# Nanobody design against a cytoplasmic protein from Tremellales

Target sequence: MPPQSALIIGASRGLGLALVKHYASTIPPSNVYATVRGHVSSDTFPKGVNVIQDIDLSKEDCGKKIVNGLQGAAVQIVVYVAGVLKPESLEKLDWEGQVLMYKVCSIAPVFVIKELLFASSLSPDAKIALLTSEGGSIALRTEAEGGGMFGHHGSKAAGNMVGHLLSYDLKQRGIPIAMIHPGFLKTEMTKNAGFEPFYDQFGAITPDEAAKPFADFVNQLEPSQSGKHWAPLGGKGIGNAEEVLGKEAANKSGPLEIPW

Starting nanobody (numbered sequentially, like the target): QVQLVESGGGLVQAGGSLRLSCAASGINFNNYIMGWYRQAPGKERELVAGISTGGSKTYYADSVKGRFTISRDNAKNTVYLQMNSLKPEDTAVYYCAAFNRYIQDEFYWGQGTQVTVSS

Computed backbone of the complex, before any changes:
Amino acid sequence: MPPQSALIIGASRGLGLALVKHYASTIPPSNVYATVRGHVSSDTFPKGVNVIQDIDLSKEDCGKKIVNGLQGAAVQIVVYVAGVLKPESLEKLDWEGQVLMYKVCSIAPVFVIKELLFASSLSPDAKIALLTSEGGSIALRTEAEGGGMFGHHGSKAAGNMVGHLLSYDLKQRGIPIAMIHPGFLKTEMTKNAGFEPFYDQFGAITPDEAAKPFADFVNQLEPSQSGKHWAPLGGKGIGNAEEVLGKEAANKSGPLEIPW
Amino acid sequence: QVQLVESGGGLVQAGGSLRLSCAASGINFNNYIMGWYRQAPGKERELVAGISTGGSKTYYADSVKGRFTISRDNAKNTVYLQMNSLKPEDTAVYYCAAFNRYIQDEFYWGQGTQVTVSS
């Protein structure tokens, strides 16, 4: 049975926007909710989608503001897809950027889920997805890749930990939660640079192409899958999957459980 | 700030070889997928070869497969393109590029080095 409502947190562009478009094509748009940090033009989302504006996920009150924007609605599918990405090396650290990454990627999800739960904004059959990254898997990090990316990888690893802990708190309420690596995603800049042949060879896809398999995985999320780190597209889109996990595991069809 | 500096270009007879180098500074080289592009006069820039952050995965355009080899030395922050069995149609400006594996919108280009293959 398809879901009847969805809330996409962090929906202004990329995968978040693609997920809003996907859900609005499969359920009534009036049952789809999208949060954005500021304001968006009226034609950004499909007509009828409920846009919750001015949601700053670096602020403690973001969960309460989201609940207010739902105006008493309860939602079945919740996807927290917001993130902040900044490059880093030991030679060029960014203290404020790291703090922001942790706030948005690992702190805010806990506060948002708490507010949704305690305000009865989750339907009885709700399912939750937190966007993290294979970059947050310690087991997948190799010496050949080197260091750097401290805020990105660190905040995604922290997101994996808090989502895992949340699965215990949500278990008695029957609400599964998964931490999801969405795949190796391309951008218009990647296309304009002409790098797509490399990316295509190694399983890169657009946000629009990623939205359906991502949503299918979340819509069918089972209790046994709760509290774990998943790649719905399998080892495709995980560049070192064969090196670290072995060829058989990396190339198995279907969703892949990513090690911590 | 970020610099990608190509070297090793020049004039070579058909059938000959050249080795291009691209030295990177101002980035954590290990986090970048590296590519070699070329642009011949009047043509669009095209991806010739690419190499993953750890070096385990490579891409080659069909026109150079079997003749060109991309490699990297992460300790020296350098990517190489070994070009063998060169043909006049390989004549182009060759560019090094760096793409962040996790931040697809962050990438850098070098200034280019001329390769000319005489018949």
């Amino acid at each position: 049975m398809p879901p009847q409502s969805a809330l996409i947190i962090g929906a202004s562009r990329g995968l978040g926007l693609a997920l809003v478009k996907h859900y609005a094509s499969t359920i009534p748009p009036s049952n789809v909710y999208a949060t954005v940090r500021g304001h968006v033009s009226s034609d950004t989302f499909p007509k009828g989608v409920n846009v919750i504006q001015d949601i700053d996920l670096s602020k403690e009150d973001c969960g309460k503001k989201i609940v207010n924007g739902l105006q008493g609605a309860a939602v079945q599918i919740v996807v927290y897809v917001a993130g902040v990405l900044k490059p880093e090396s030991l030679e060029k650290l960014d203290w404020e950027g790291q703090v922001l990454m942790y706030k948005v990627c690992s702190i805010a999800p806990v506060f948002v889920i708490k507010e949704l739960l305690f305000a009865s904004s989750l339907s009885p059959d709700a399912k939750i997805a937190l966007l993290t990254s294979e970059g947050g898997s310690i087991a997948l990090r190799t010496e050949a890749e080197g260091g750097g990316m401290f805020g990105h990888h660190g905040s995604k690893a922290a997101g994996n930990m808090v989502g895992h802990l949340l699965s215990y708190d949500l278990k008695q309420r029957g609400i599964p939660i998964a931490m999801i690596h969405p795949g190796f995603l391309k951008t218009e800049m990647t296309k304009n640079a002409g790098f797509e042949p490399f990316y295509d060879q190694f399983g890169a896809i657009t946000p629009d192409e990623a939205a359906k398999p991502f949503a299918d995985f979340v819509n069918q999320l089972e209790p046994s899958q709760s509290g774990k780190h998943w790649a719905p597209l399998g080892g495709k889109g995980i560049g070192n999957a064969e090196e670290v996990l072995g060829k058989e595991a990396a190339n198995k069809s279907g969703p892949l459980e990513i090690p911590w | 700030q970020v610099q990608l500096v190509e070297s090793g270009g020049g004039l070579v007879q058909a059938g000959g070889s050249l080795r291009l180098s691209c030295a990177a500074s101002g980035i954590n080289f290990n986090n970048y997928i590296m590519g070699w592009y070329r642009q011949a006069p009047g043509k669009e820039r095209e991806l010739v070869a690419g190499i993953s952050t750890g070096g385990s995965k490579t891409y080659y355009a069909d026109s150079v497969k079997g003749r060109f080899t991309i490699s990297r030395d992460n300790a020296k922050n350098t990517v190489y393109l070994q070009m063998n069995s060169l043909k006049p149609e390989d004549t182009a400006v060759y560019y090094c590029a760096a793409f962040n594996r996790y931040i697809q919108d962050e990438f850098y280009w070098g200034q280019g080095t001329q390769v000319t293959v005489s018949s």

All structures and outcomes here come from computation, and no affinity was measured.

## I103→M

The binder's I103, in CDR3, rested against target L85, K86, P87 and M149. The I103→M variant was predicted to bind on a par with the starting design, which remained the incumbent. Methionine kept L85 and P87, suggesting that partial coverage of this patch sufficed.

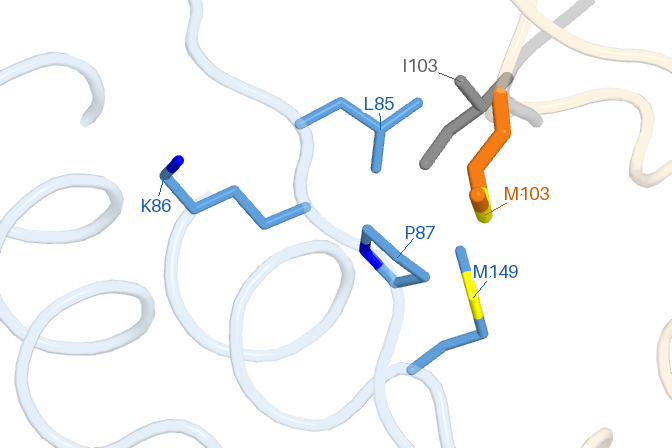
I103→M beside target L85, K86, P87 and M149, with the old side chain gray, the new one orange and target residues blue. Here and below, any dashes link polar atoms that lie close in one sampled model; the discussion ignores those that don't recur across predictions.

## N31→D + T53→Q + I103→V

Binder N31 hydrogen-bonded to the target's G147 backbone and touched M149, T53 grazed A144 and E145, and I103 covered the L85 patch. Together, these substitutions were predicted to disfavor binding and were dropped. D31 traded its contacts for a salt bridge with target R141, which lost its hydrogen bond to binder Y102. Q53 only brushed A144, and V103 kept L85 and P87. The new charge pair may not have repaid the lost hydrogen bonds.

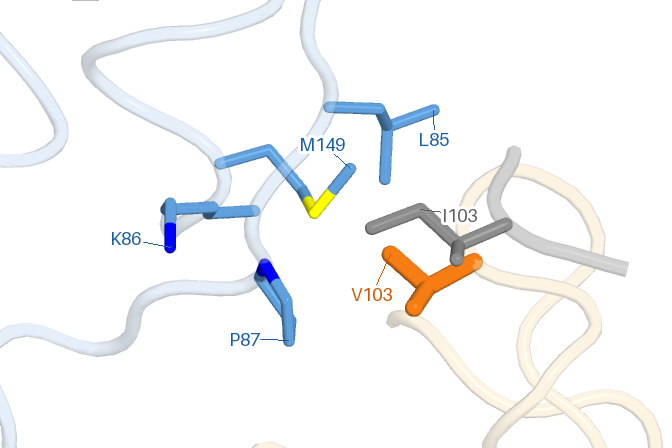
I103→V with target L85, K86, P87 and M149.

## I103→V

Binder I103, lying against target L85, K86, P87 and M149, was now shortened on its own. The modelled complex was no different in strength, so the incumbent stayed. Valine lost only M149. The previous setback therefore probably involved N31→D, T53→Q or the combination.

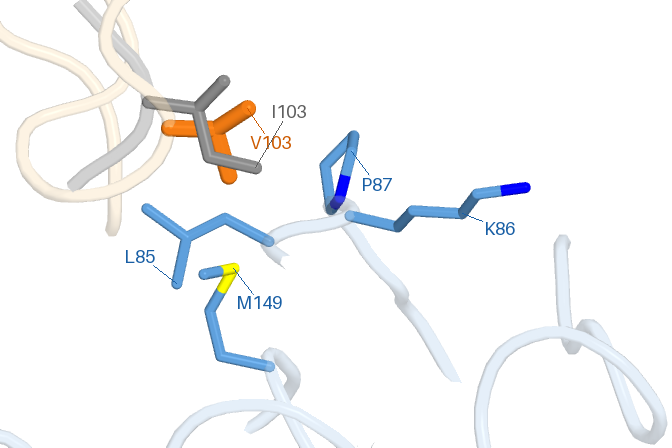
The single substitution I103→V near target L85, K86, P87 and M149.

## G54→H

Binder G54, in CDR2, lay just within reach of target A144. In the G54→H variant, predicted recognition was intact but no better, and glycine stayed. Histidine hydrogen-bonded to target E145 and the A144 backbone. Such bonds may gain little when they merely replace bonds to water.

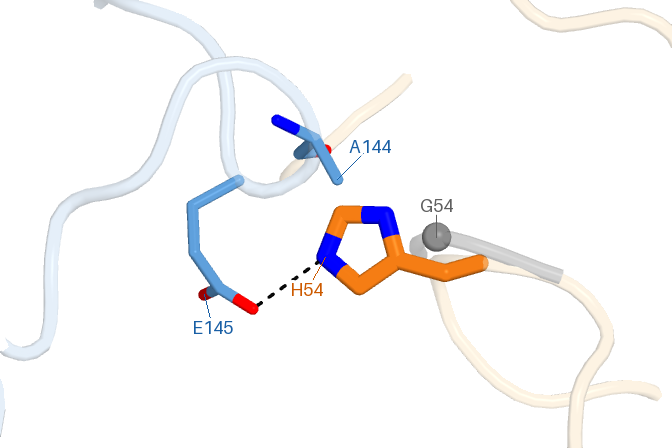
G54→H beside target A144 and E145.

## S56→G + Y59→M + I103→E

Binder S56 skimmed target E243, Y59 leaned on P197, F198 and Q201, and I103 occupied the L85 patch. With these substitutions, the binder was predicted to hold the target less firmly, and none was kept. G56 had no stable contact, M59 preserved the tyrosine's partners, and E103 retained only L85. A carboxylate on a largely nonpolar patch is a plausible cause, though it was never tested alone.

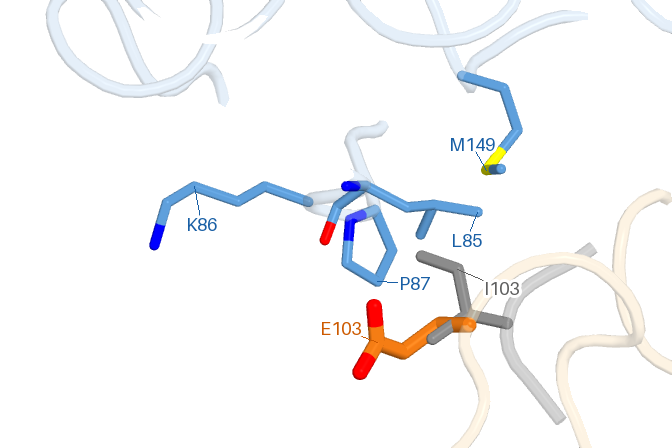
I103→E with target L85, K86, P87 and M149.

## I33→L

Binder I33, in CDR1, touched target F195 and F198. The computed result of I33→L was no net effect on binding, leaving the incumbent in place. Leucine kept F198 but lost F195, and its similar size and hydrophobicity probably made it an adequate substitute.

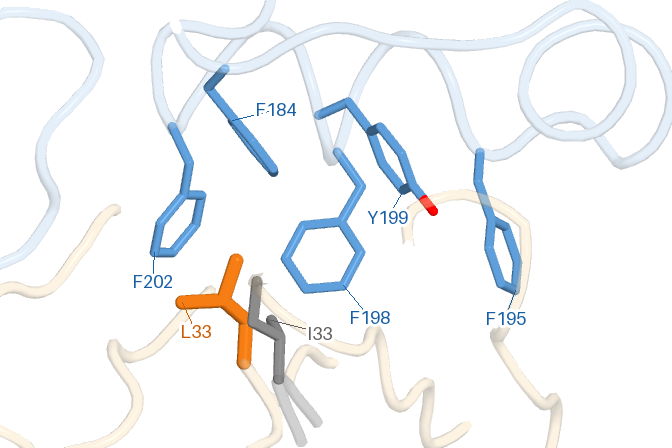
I33→L among target F184, F195, F198, Y199 and F202.

## S52→F

Binder S52, in CDR2, made only glancing contact with target F198. The S52→F variant showed a gain in predicted affinity and became the incumbent. Phenylalanine settled against target F184, F198 and G239. Its ring probably buried aromatic surface that the small, polar serine had left uncovered.

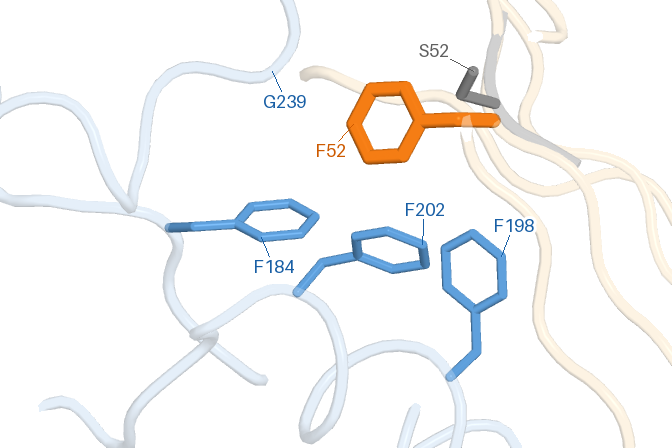
S52→F with target F184, F198, F202 and G239.

## Y102→W

Binder Y102, in CDR3, hydrogen-bonded to target R141 and nestled against E134, G135, M149, H152 and H153. Tryptophan here was predicted to favor binding and joined F52 in the incumbent. It gave up the hydrogen bond and H152 but lay against R141 and kept the other partners. The broader ring may have filled the site better, and indoles generally interact well with arginine.

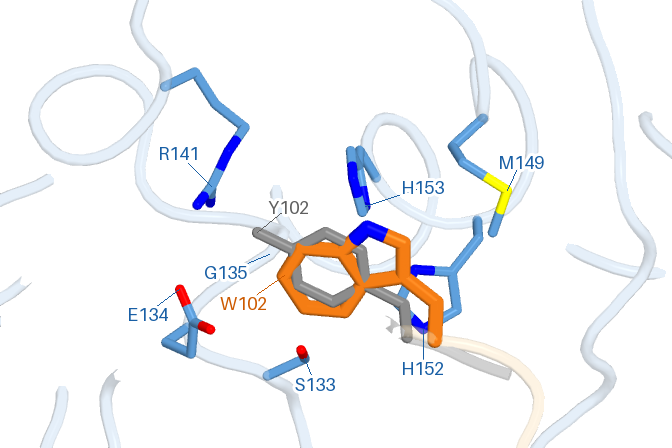
Y102→W among target S133, E134, G135, R141, M149, H152 and H153.

## N30→G + G54→S + F99→L

Binder N30 touched target E145 and G146, G54 grazed A144 and E145, and F99 in CDR3 met A193 and F195. When these substitutions were introduced, the modelled complex was about as tight, and the incumbent stood. G30 largely withdrew, S54 hydrogen-bonded to target E243, and L99 contacted F195 and Y199. Binder F52 also lost target F184, so gains and losses may have cancelled.

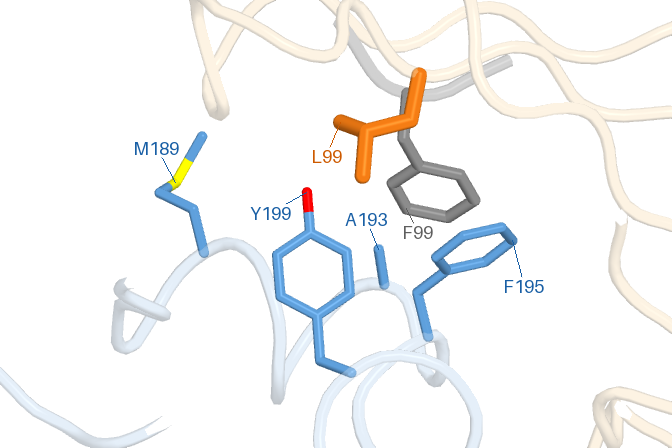
F99→L near target M189, A193, F195 and Y199.

## N30→G + T58→I + F99→L

Binder N30 and F99 started with those same contacts, while the backbone of T58 hydrogen-bonded to target Q201. Predicted recognition was better in this variant, and all three substitutions were carried forward. G30 only brushed target E145, I58 had no lasting contact, and L99 sat against F195, F198 and Y199. Nearby, binder I33 moved from target F195 to F202, and framework Y37 from F195 to F198.

Repacking along this aromatic face may explain the gain. The previous variant shared G30 and L99, which points to having I58 or avoiding S54, but no substitution was isolated.

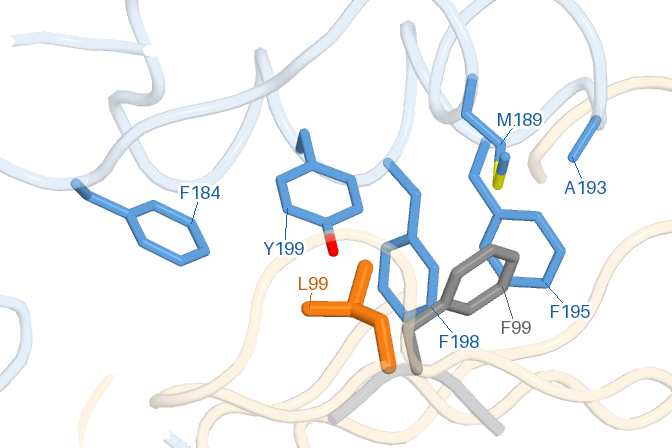
F99→L among target F184, M189, A193, F195, F198 and Y199.

## N28→T

Binder N28, in CDR1, touched target S89 and hydrogen-bonded to the G147 backbone. With N28→T, the binder was predicted to hold the target just as firmly, and the incumbent was retained. Threonine only skimmed target E88, S89, G147 and G148, so the hydrogen bond appeared dispensable.

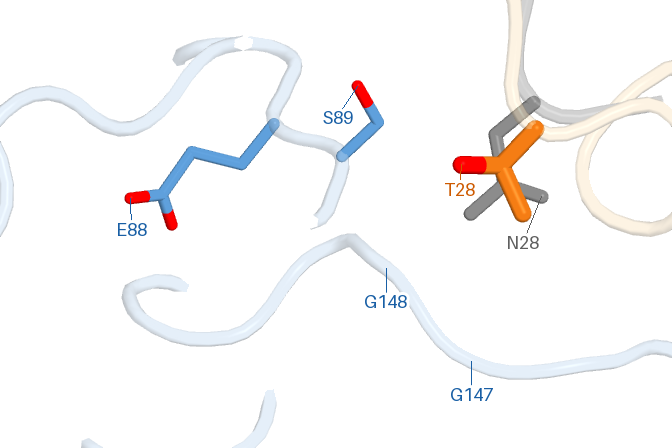
N28→T beside target E88, S89, G147 and G148.

## F107→Y

Binder F107, in CDR3, lay among target M189, T190, A193, F195 and Y199. Adding a hydroxyl had no net effect on computed binding, and phenylalanine stayed. Tyrosine kept only A193 and F195, while the backbone of binder D105 gained a hydrogen bond to target Y199, perhaps compensating.

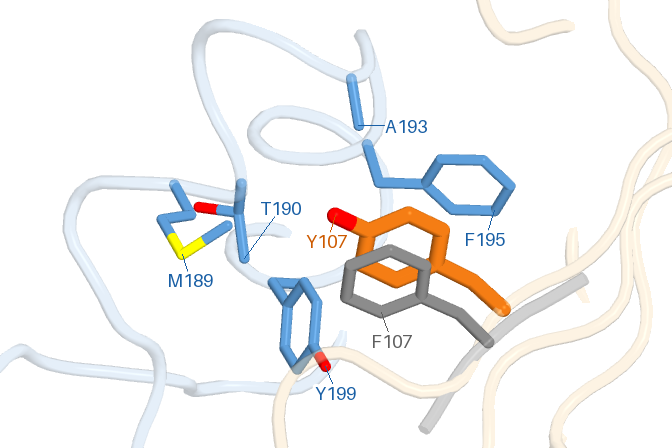
F107→Y with target M189, T190, A193, F195 and Y199.

## N28→M + I33→R + A97→D

Binder N28 contacted target S89 and G147, I33 met F184, F198 and F202, and A97 sat against F195 and F198. This variant suffered a large loss of predicted affinity and was discarded. M28 kept its neighbors without the hydrogen bond, R33 remained against F184 and F198, and D97 against F195 and F198. Since position 28 had already tolerated losing that bond, the likelier cost was burying charges among phenylalanines, although neither charge was tested separately.

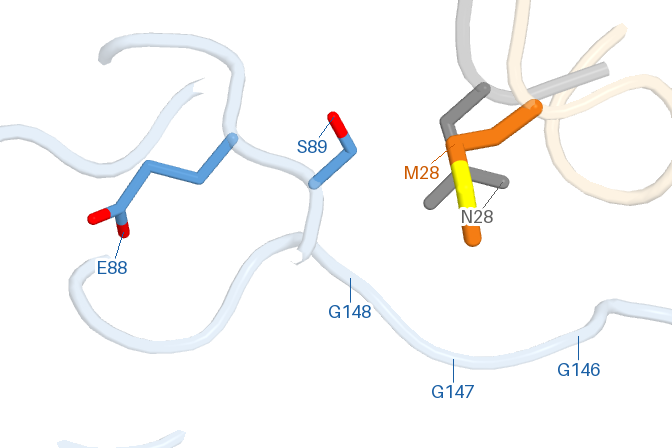
N28→M near target E88, S89, G146, G147 and G148.

## G35→T + W102→F + Y108→T

Binder G35 and Y108 lightly touched target F198 and F195, respectively, while W102 contacted E134, G135, R141, M149 and H153. The set was predicted to disfavor binding and was not adopted. T35 pressed against target F195, F102 lost E134, and T108 had no persistent contact. Binder I33 and Y37 also slipped from target F202 and F198. Either the smaller ring at 102 or crowding at 35 could have contributed.

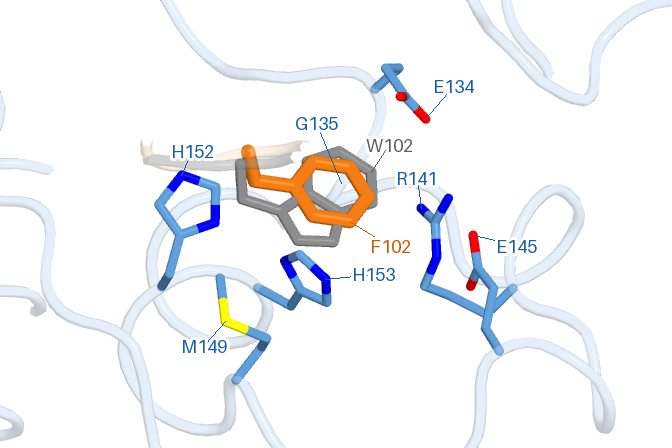
W102→F among target E134, G135, R141, E145, M149, H152 and H153.

## Y108→W

Binder Y108, in CDR3, scarcely reached target F195. With tryptophan introduced, the modelled complex was neither tighter nor weaker, so the incumbent held. W108 also only grazed F195, suggesting that the extra ring surface went unused.

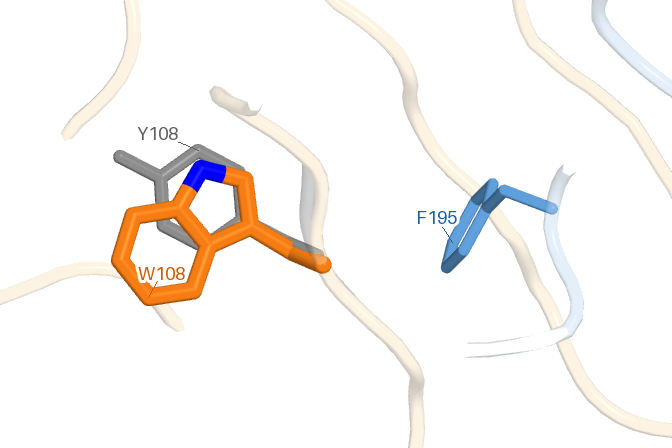
Y108→W beside target F195.

## T53→I + L99→Q + R101→N

Binder T53 hydrogen-bonded to target E145, and L99 touched F195, F198 and Y199. Binder R101 formed salt bridges with E134 and E145 and a hydrogen bond to N240, but sat near the like-charged R141. Predicted recognition remained intact in this variant, which did not displace the incumbent. The binder shifted on the target: I53 met G239 and N240, Q99 touched F195 and hydrogen-bonded to Y199, and N101 only brushed E134. New contacts and relief of repulsion from R141 may have offset the lost salt bridges.

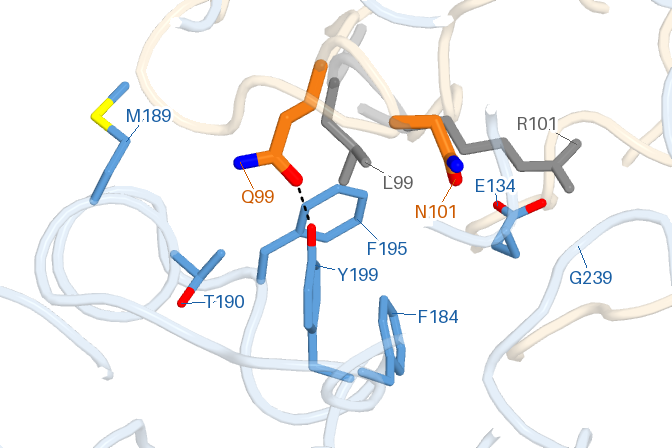
L99→Q + R101→N with target E134, F184, M189, T190, F195, Y199 and G239.

## The final design and the target's preferences

The best design carried N30→G + S52→F + T58→I + F99→L + Y102→W. It was predicted to bind far better than the start, with a confidently modelled interface.

Final sequence: QVQLVESGGGLVQAGGSLRLSCAASGINFGNYIMGWYRQAPGKERELVAGIFTGGSKIYYADSVKGRFTISRDNAKNTVYLQMNSLKPEDTAVYYCAALNRWIQDEFYWGQGTQVTVSS

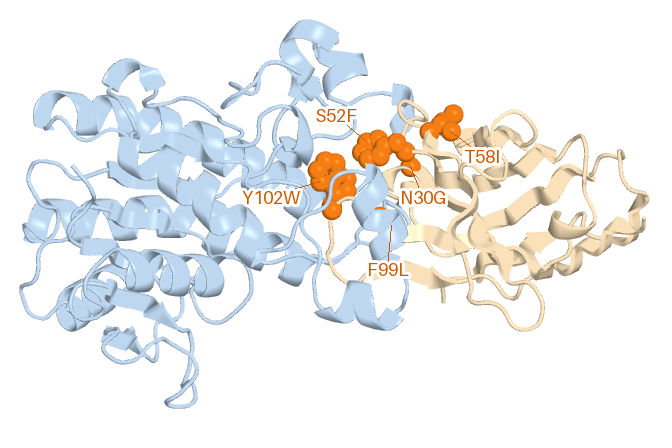
The final complex, with the target pale blue, the binder pale orange and side chains that differ from the start as orange spheres.

The predictions favored nonpolar coverage of the target's aromatic face, formed by F184, F195, F198, Y199 and F202. The binder supplied this with I33, A97, L99 and F107, helped by framework Y37, L47 and W109. Phenylalanine at 52, which ended up against target F202, G239 and N240, and tryptophan at 102, beside target R141, M149 and H153, each improved predicted binding alone.

At binder position 103, isoleucine, valine and methionine all suited the target patch around P87. Polar contacts looked more negotiable: binder R101 paired with target E134 and E145 but was replaceable alongside other changes, and new hydrogen bonds from position 54 brought no predicted gain.

Above all, the predictions argued against charges at binder positions 33 and 97, facing the target's phenylalanines. They also cautioned against acidic residues at 31 or 103 and against a smaller ring at 102 with added bulk at 35, though all these warnings rest on combined substitutions.